The target is a bacterial glutaredoxin: MQTVTMYTGPFCPYCAMAKRLLHAAGVGHIDEIRVDASPEAFAEMQQLSGQRSVPQIFIGETHVGGFTDLYRLQQEGGLDGLLNP

The starting binder is a nanobody, numbered sequentially along its chain: EVQLVESGGGLVQPGGSLRLSCAASGFTLSDYFISWVRQAPGKGLEWIGRILISGRTIYNPSLKSLVTISRDNSKNTLYLQMNSLRAEDTATYYCARLKVKYLSGSGGGGGKSYWGQGTTVTVSS

Co-folded model of the target and the binder:
Amino acid sequence: MQTVTMYTGPFCPYCAMAKRLLHAAGVGHIDEIRVDASPEAFAEMQQLSGQRSVPQIFIGETHVGGFTDLYRLQQEGGLDGLLNP
Amino acid sequence: EVQLVESGGGLVQPGGSLRLSCAASGFTLSDYFISWVRQAPGKGLEWIGRILISGRTIYNPSLKSLVTISRDNSKNTLYLQMNSLRAEDTATYYCARLKVKYLSGSGGGGGKSYWGQGTTVTVSS
């Protein structure tokens, strides 16, 4: 199973929803990077994702996007293929 | 031209330690997302860990206690420290600058994946 990395922040309902969706899909461990923990973590998210908002979700080397993008991927049936290529 | 060259592989006894090096040229190592990956004989690729642009490291949970990734920006070199080596750690070890794929259908932000030629580690009693 590919590694899942998620950039998160404080008071983030979409971050919680994304974690629940991924856990329901069989992901046991999510590498969580809090963007409020350091300026470097926020800059890294922005550089890698092109986005300034949390959550940002990566499966392996693939940038999935935020919660809405993850949800769409799941609904379209593509999530399992990314997790287990 | 972008190059990654691994070195430091060899024969080591079980329980031993080894540090691998990945010398980068043609780009600044600290500007990119760099991974260590290994392939045991007859097996598929196994991701070991990655160093982020910030210097933060992320590891395969099954290997986290055995490995440490570090970076020396003055030498443009990435390291993989391996401890308590076992026979199952016998593999060819690669460093790689892997392309980030952007799923939004744009085909990503461009760029290519670059792999080193690998360095072989044999753990044998």

None of these binders has been made or assayed; all structures and binding effects are predictions.

## Variant 1: Ser54Tyr

Ser54Tyr, in the binder's CDR2, leaves predicted affinity about the same. The tyrosine lies against target Glu40 and Glu44, but the starting design has no reliable placement to compare it with. The start remains the template, the best design so far, on which each new variant is built.

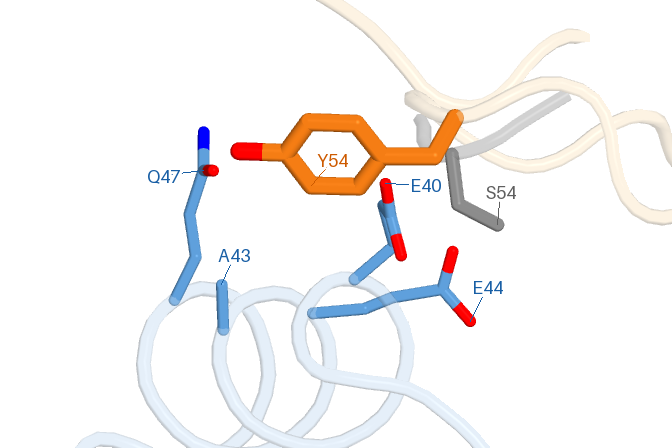
Ser54Tyr, with the old side chain gray, the new one orange, and target residues including Glu40 and Glu44 blue. Each close-up shows one of several predicted models, with close polar atoms joined by dashes; only those that persist from model to model count as bonds in the text.

## Variant 2: Ser104Tyr

With Ser104Tyr in CDR3, the binder outperforms the template in silico. The new ring rests on target Asp69, Arg72 and Leu73, and the residue hydrogen-bonds to Glu76 and the Leu73 backbone. A broad ring with a polar tip seems well suited to this partly charged helix. This variant becomes the template.

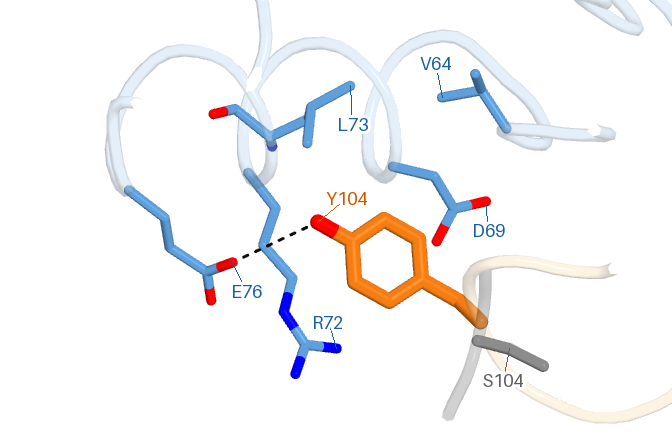
Ser104Tyr beside target Asp69, Arg72, Leu73 and Glu76.

## Variant 3: Tyr102Arg/Tyr104Ser

The CDR3 pair Tyr102Arg/Tyr104Ser comes out far behind in the prediction. In the template, binder Tyr102 lies on target His63 and hydrogen-bonds to the backbone of target Leu48. With both tyrosines gone, the model cannot settle on a binding mode. Restoring Ser104 could explain that alone, so the arginine's effect is unknown.

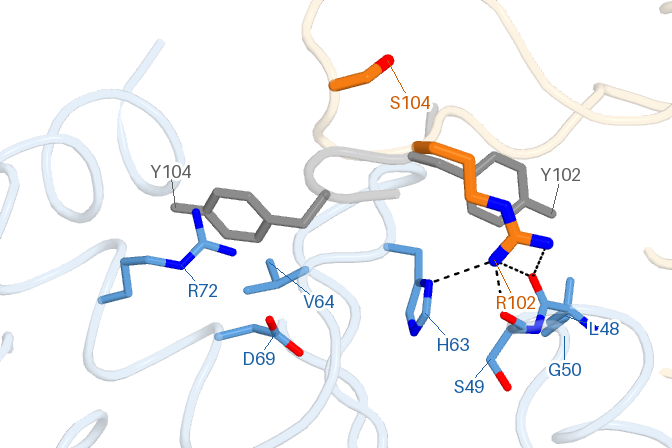
Tyr102Arg/Tyr104Ser with target Leu48, His63, Asp69 and Arg72.

## Variant 4: Phe33Trp

Predicted affinity is much higher with Phe33Trp in CDR1. Phenylalanine contacts target Leu48, while tryptophan also reaches target Phe58. The larger indole probably covers this hydrophobic patch more completely. The substitution joins Tyr104 in the template.

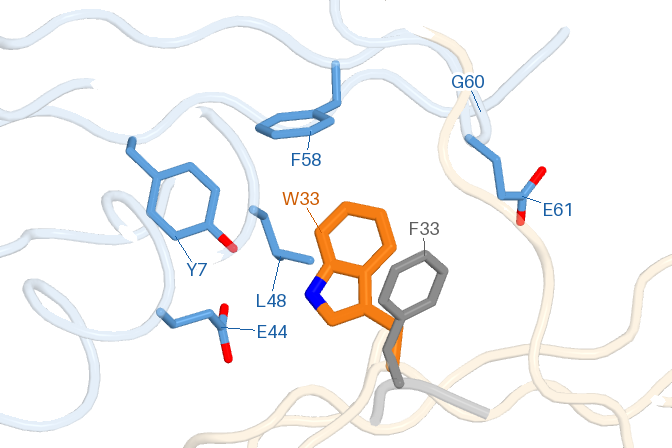
Phe33Trp among target Leu48, Phe58 and Glu61.

## Variant 5: Ser35Gly

Ser35Gly, in CDR1, is predicted to be very harmful. The serine only grazes target Glu61, yet the glycine variant has no dependable docked position. So slight a contact does not explain the loss; glycine may loosen the strand carrying binder Trp33.

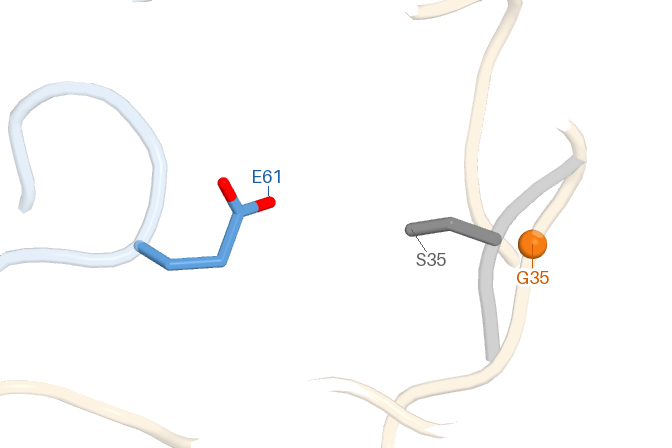
Ser35Gly near target Glu61.

## Variant 6: Ser54His/Ile58Tyr

Ser54His/Ile58Tyr, both in CDR2, underperforms badly in silico. His54 touches target Glu40 and hydrogen-bonds to target Glu44, which the serine bonded through its backbone. Tyr58 keeps the contact with target Asp31 and adds target Ile33. Meanwhile, binder Arg56 loses its contact with that isoleucine and its bond to the target Glu32 backbone. The bulkier residues may displace the arginine, though neither can be blamed separately.

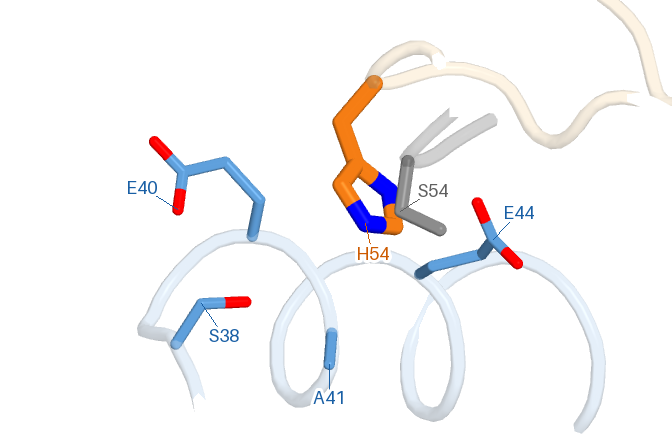
Ser54His beside target Glu40 and Glu44.

## Variant 7: Trp33Phe/Tyr104Asn

By the model, Trp33Phe/Tyr104Asn is far less likely to bind. Phe33 keeps target Leu48 but loses target Phe58. Asn104 hydrogen-bonds to target Asp69, giving up the ring's packing and its bond to target Glu76. Elsewhere, binder Leu103 gains target Thr62, and binder Asp31 loses its backbone bond to target Gln47. Each substitution removes an earlier gain, so both probably contribute.

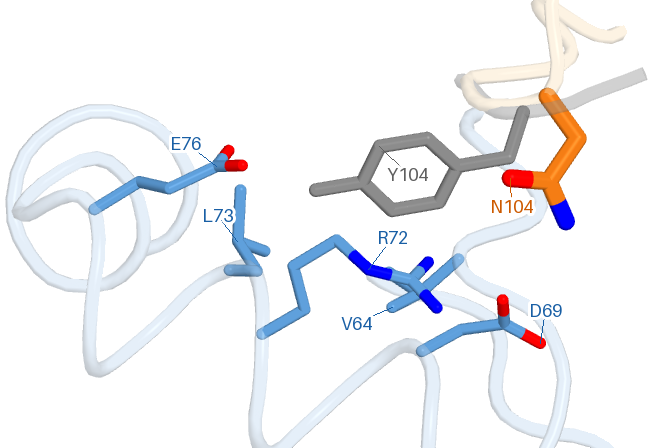
Tyr104Asn with target Asp69, Arg72 and Glu76.

## Variant 8: Val100Ile/Leu103Val

The CDR3 pair Val100Ile/Leu103Val comes out far ahead in the prediction. Val100 touches target Phe58, and the longer isoleucine reaches target Leu48 too. Val103 gives up target Leu73 but retains the contact with target Val64 and the backbone bond to target His63. Binder Ile58 also gains target Thr3 and Thr5, and binder Gly108 forms a backbone bond with target Gln47. The loop may seat better as a whole, but the credit cannot be divided. Both substitutions enter the template.

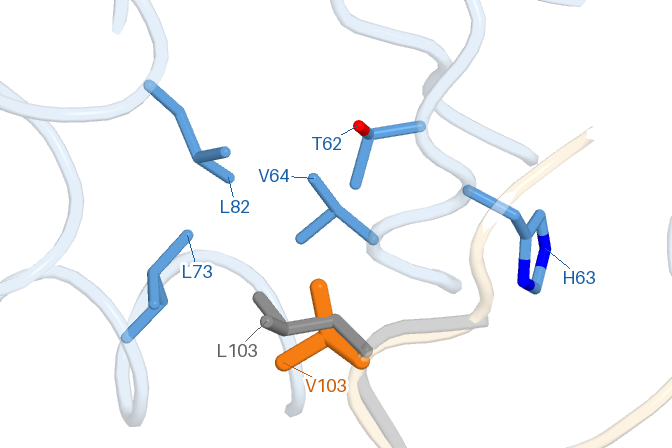
Leu103Val with target His63, Val64 and Leu73.

## Variant 9: Ile53Asn

Ile53Asn, in CDR2, lowers predicted affinity. Asparagine keeps the contacts with target Glu44 and adds a hydrogen bond to target Gln47, but loses target Leu48. Binder Tyr102 also stops packing against that leucine, while binder Ile100 shifts from target Leu48 and Phe58 to Glu61. The new polar bond apparently cannot make up for a disturbed hydrophobic cluster.

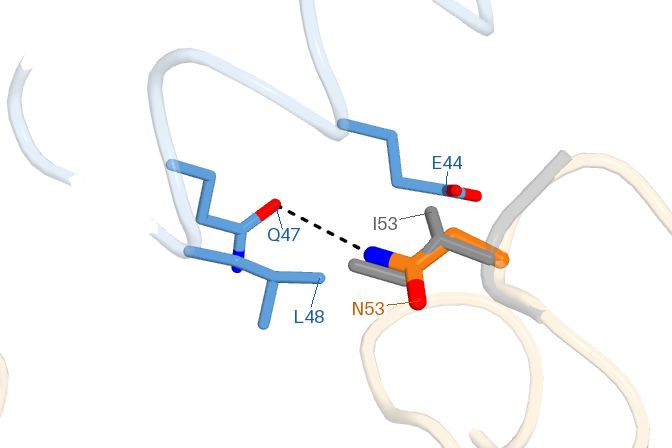
Ile53Asn beside target Glu44, Gln47 and Leu48.

## Variant 10: Trp33Met

Trp33Met underperforms the template by a wide margin in silico. The template's tryptophan spans target Leu48, Phe58 and Glu61, whereas methionine makes no lasting contact. Binder Leu52, Ile58 and Ile100 each lose some packing too, although binder Tyr104 gains target Leu73. A flexible chain seems a poor replacement for the flat, rigid indole.

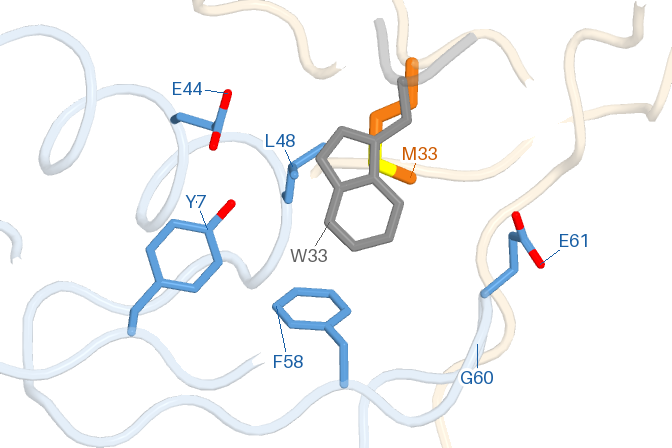
Trp33Met among target Leu48, Phe58 and Glu61.

## Variant 11: Trp33Ile/Leu52Arg

Predicted affinity is much lower with Trp33Ile/Leu52Arg. The new isoleucine retains only target Leu48. In CDR2, Arg52 keeps leucine's contacts with target Ile33 and Glu44, forms salt bridges to target Asp31 and Glu44, and both touches and hydrogen-bonds to target Thr5, which binder Ile58 loses. Removing the indole may outweigh these additions, but the arginine is not tested alone.

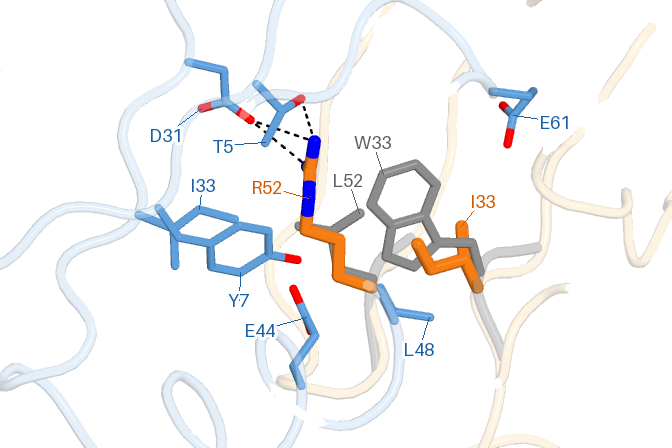
Trp33Ile/Leu52Arg with target Thr5, Asp31, Ile33, Glu44 and Leu48.

## Variant 12: Trp33Met/Ile58His

The model makes Trp33Met/Ile58His far less likely to bind. Methionine merely brushes target Glu61. His58 stays against target Asp31 and hydrogen-bonds to it, but abandons target Thr3 and Thr5. Binder Arg50, Leu52 and Ile53 also lose contacts. Since Trp33Met alone carries a large predicted cost, the histidine's share is unclear.

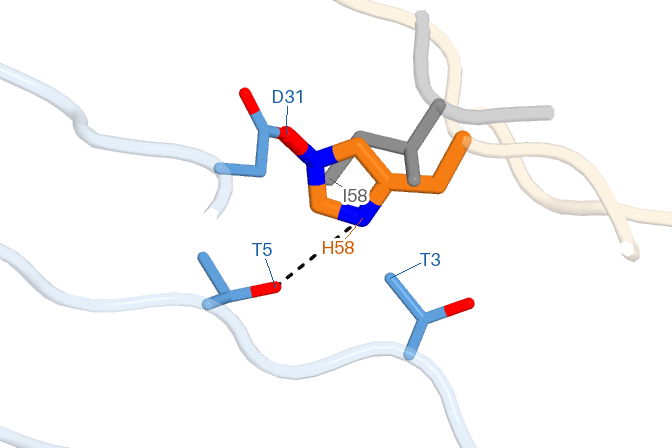
Ile58His near target Thr3, Thr5 and Asp31.

## Variant 13: Leu52Phe/Gly108Ala

Together, Leu52Phe/Gly108Ala are predicted to be very harmful. Both positions keep their contacts, with Phe52 adding target Thr5 and Ala108 adding packing against target Gln47. However, binder Ile58 loses Thr5, binder Arg56 loses its bond to the target Glu32 backbone, and binder Arg50 switches its hydrogen bond from target Thr3 to the target Gly60 backbone. The ring may crowd CDR2, or CDR3 may need glycine's flexibility.

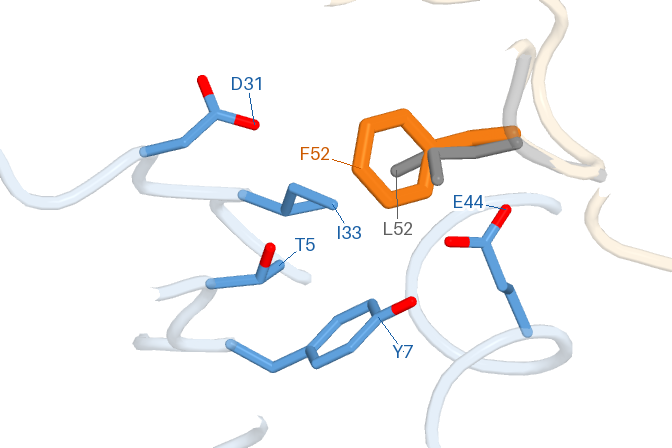
Leu52Phe with target Thr5, Ile33 and Glu44.

## Variant 14: Lys101His

Lys101His, in CDR3, is predicted to be harmless but no real help, so the template stands. Both residues lie against target Thr62 and pair backbone to backbone with target Glu61 and His63. Such strand-like pairing should depend little on the side chain.

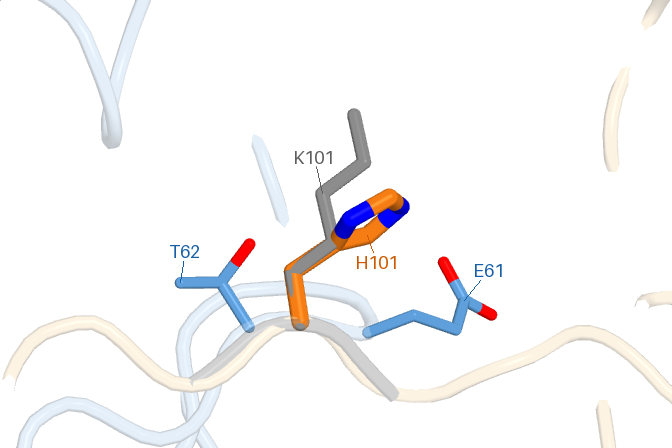
Lys101His beside target Glu61 and Thr62.

## Variant 15: Tyr104Ser

On its own, Tyr104Ser falls far behind in the prediction. Serine keeps no stable hold on the target helix, where tyrosine engages Asp69, Arg72, Leu73 and Glu76. Binder Gly108 also loses its backbone bond to target Gln47, suggesting that the ring helps position the rest of CDR3.

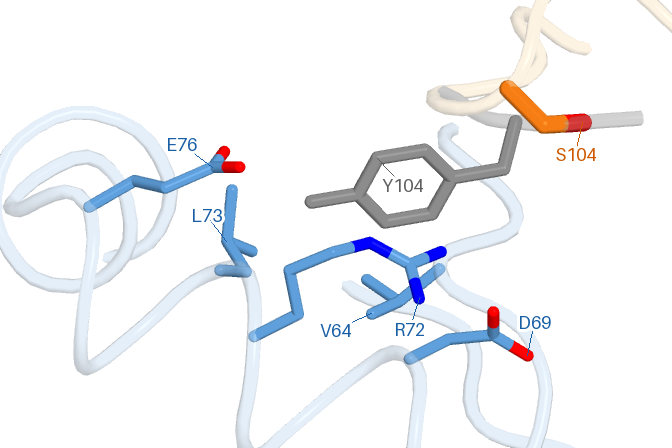
Tyr104Ser beside target Asp69, Arg72, Leu73 and Glu76.

## Variant 16: Asp31Asn/Lys101Leu

Asp31Asn/Lys101Leu comes out about level in the prediction, leaving the template unchanged. In CDR1, Asn31 preserves the backbone bond to target Gln47. Leu101 preserves the contact with target Thr62 and the pairing with target Glu61 and His63. Both binder positions bond through the main chain, which probably explains the tolerance.

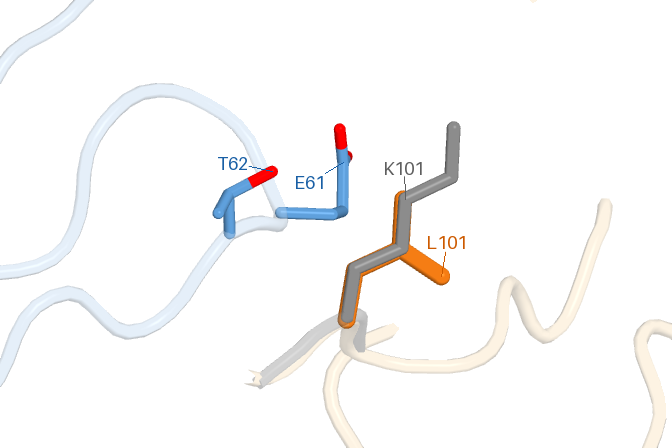
Lys101Leu beside target Glu61 and Thr62.

## Variant 17: Trp33Tyr

With Trp33Tyr, predicted affinity is much lower. Tyrosine still touches target Leu48 and Glu61 and adds a hydrogen bond to the latter, but misses target Phe58. Binder Arg50 and Ile58 lose target Thr3, and binder Ile53 loses target Leu48. Being aromatic is apparently not enough without the indole's reach.

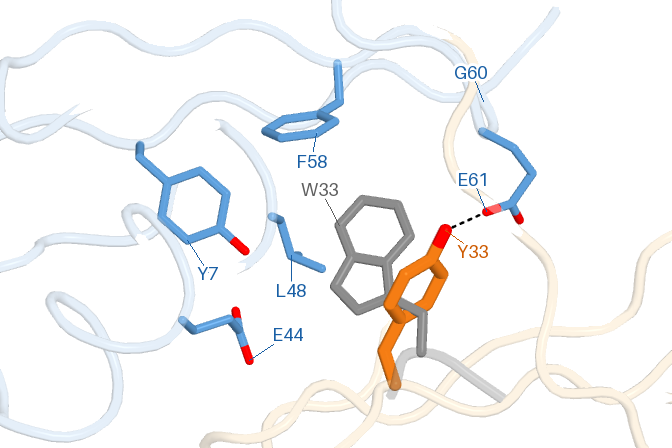
Trp33Tyr among target Leu48, Phe58 and Glu61.

## What the predictions favor

The best design is variant 8, which carries Phe33Trp/Val100Ile/Leu103Val/Ser104Tyr. It far outperforms the start in silico and has a confidently modelled interface.

Its sequence is: EVQLVESGGGLVQPGGSLRLSCAASGFTLSDYWISWVRQAPGKGLEWIGRILISGRTIYNPSLKSLVTISRDNSKNTLYLQMNSLRAEDTATYYCARLKIKYVYGSGGGGGKSYWGQGTTVTVSS

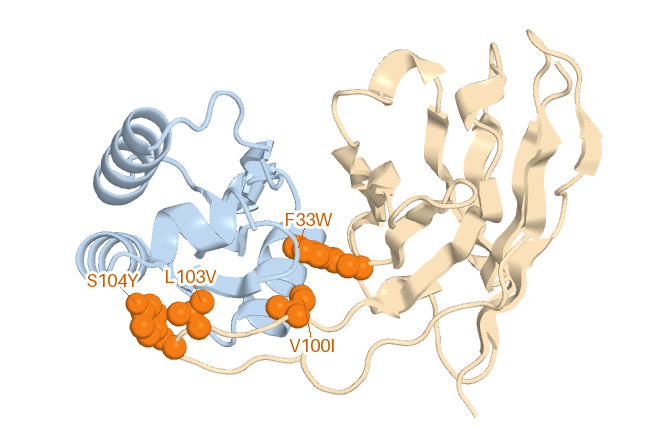
The final complex, with the target pale blue, the binder pale orange, and side chains that differ from the start as orange spheres.

The predictions favor hydrophobic cover over target Leu48 and Phe58. At binder position 33 that means tryptophan, the only residue tried there that reaches both. Binder Ile53, Ile100 and Tyr102 complete the cluster, with Ile100 favored as a pair with Val103. Binder position 104 provides a second anchor, where tyrosine offers both ring packing and hydrogen bonds to the target helix from Asp69 to Glu76.

Between these anchors, binder residues 101 and 103 pair their backbones with the target's Glu61 to His63 stretch. The model accepts lysine, histidine or leucine at binder position 101, and aspartate or asparagine at binder position 31.

The predictions argue against smaller side chains at binder positions 33 and 104, polar asparagine at 53, and glycine at 35. Extra bulk at binder positions 52 and 58 is suspect, though it appears only alongside other substitutions. Added hydrogen bonds and salt bridges do not rescue any variant that gives up packing on the central hydrophobic patch.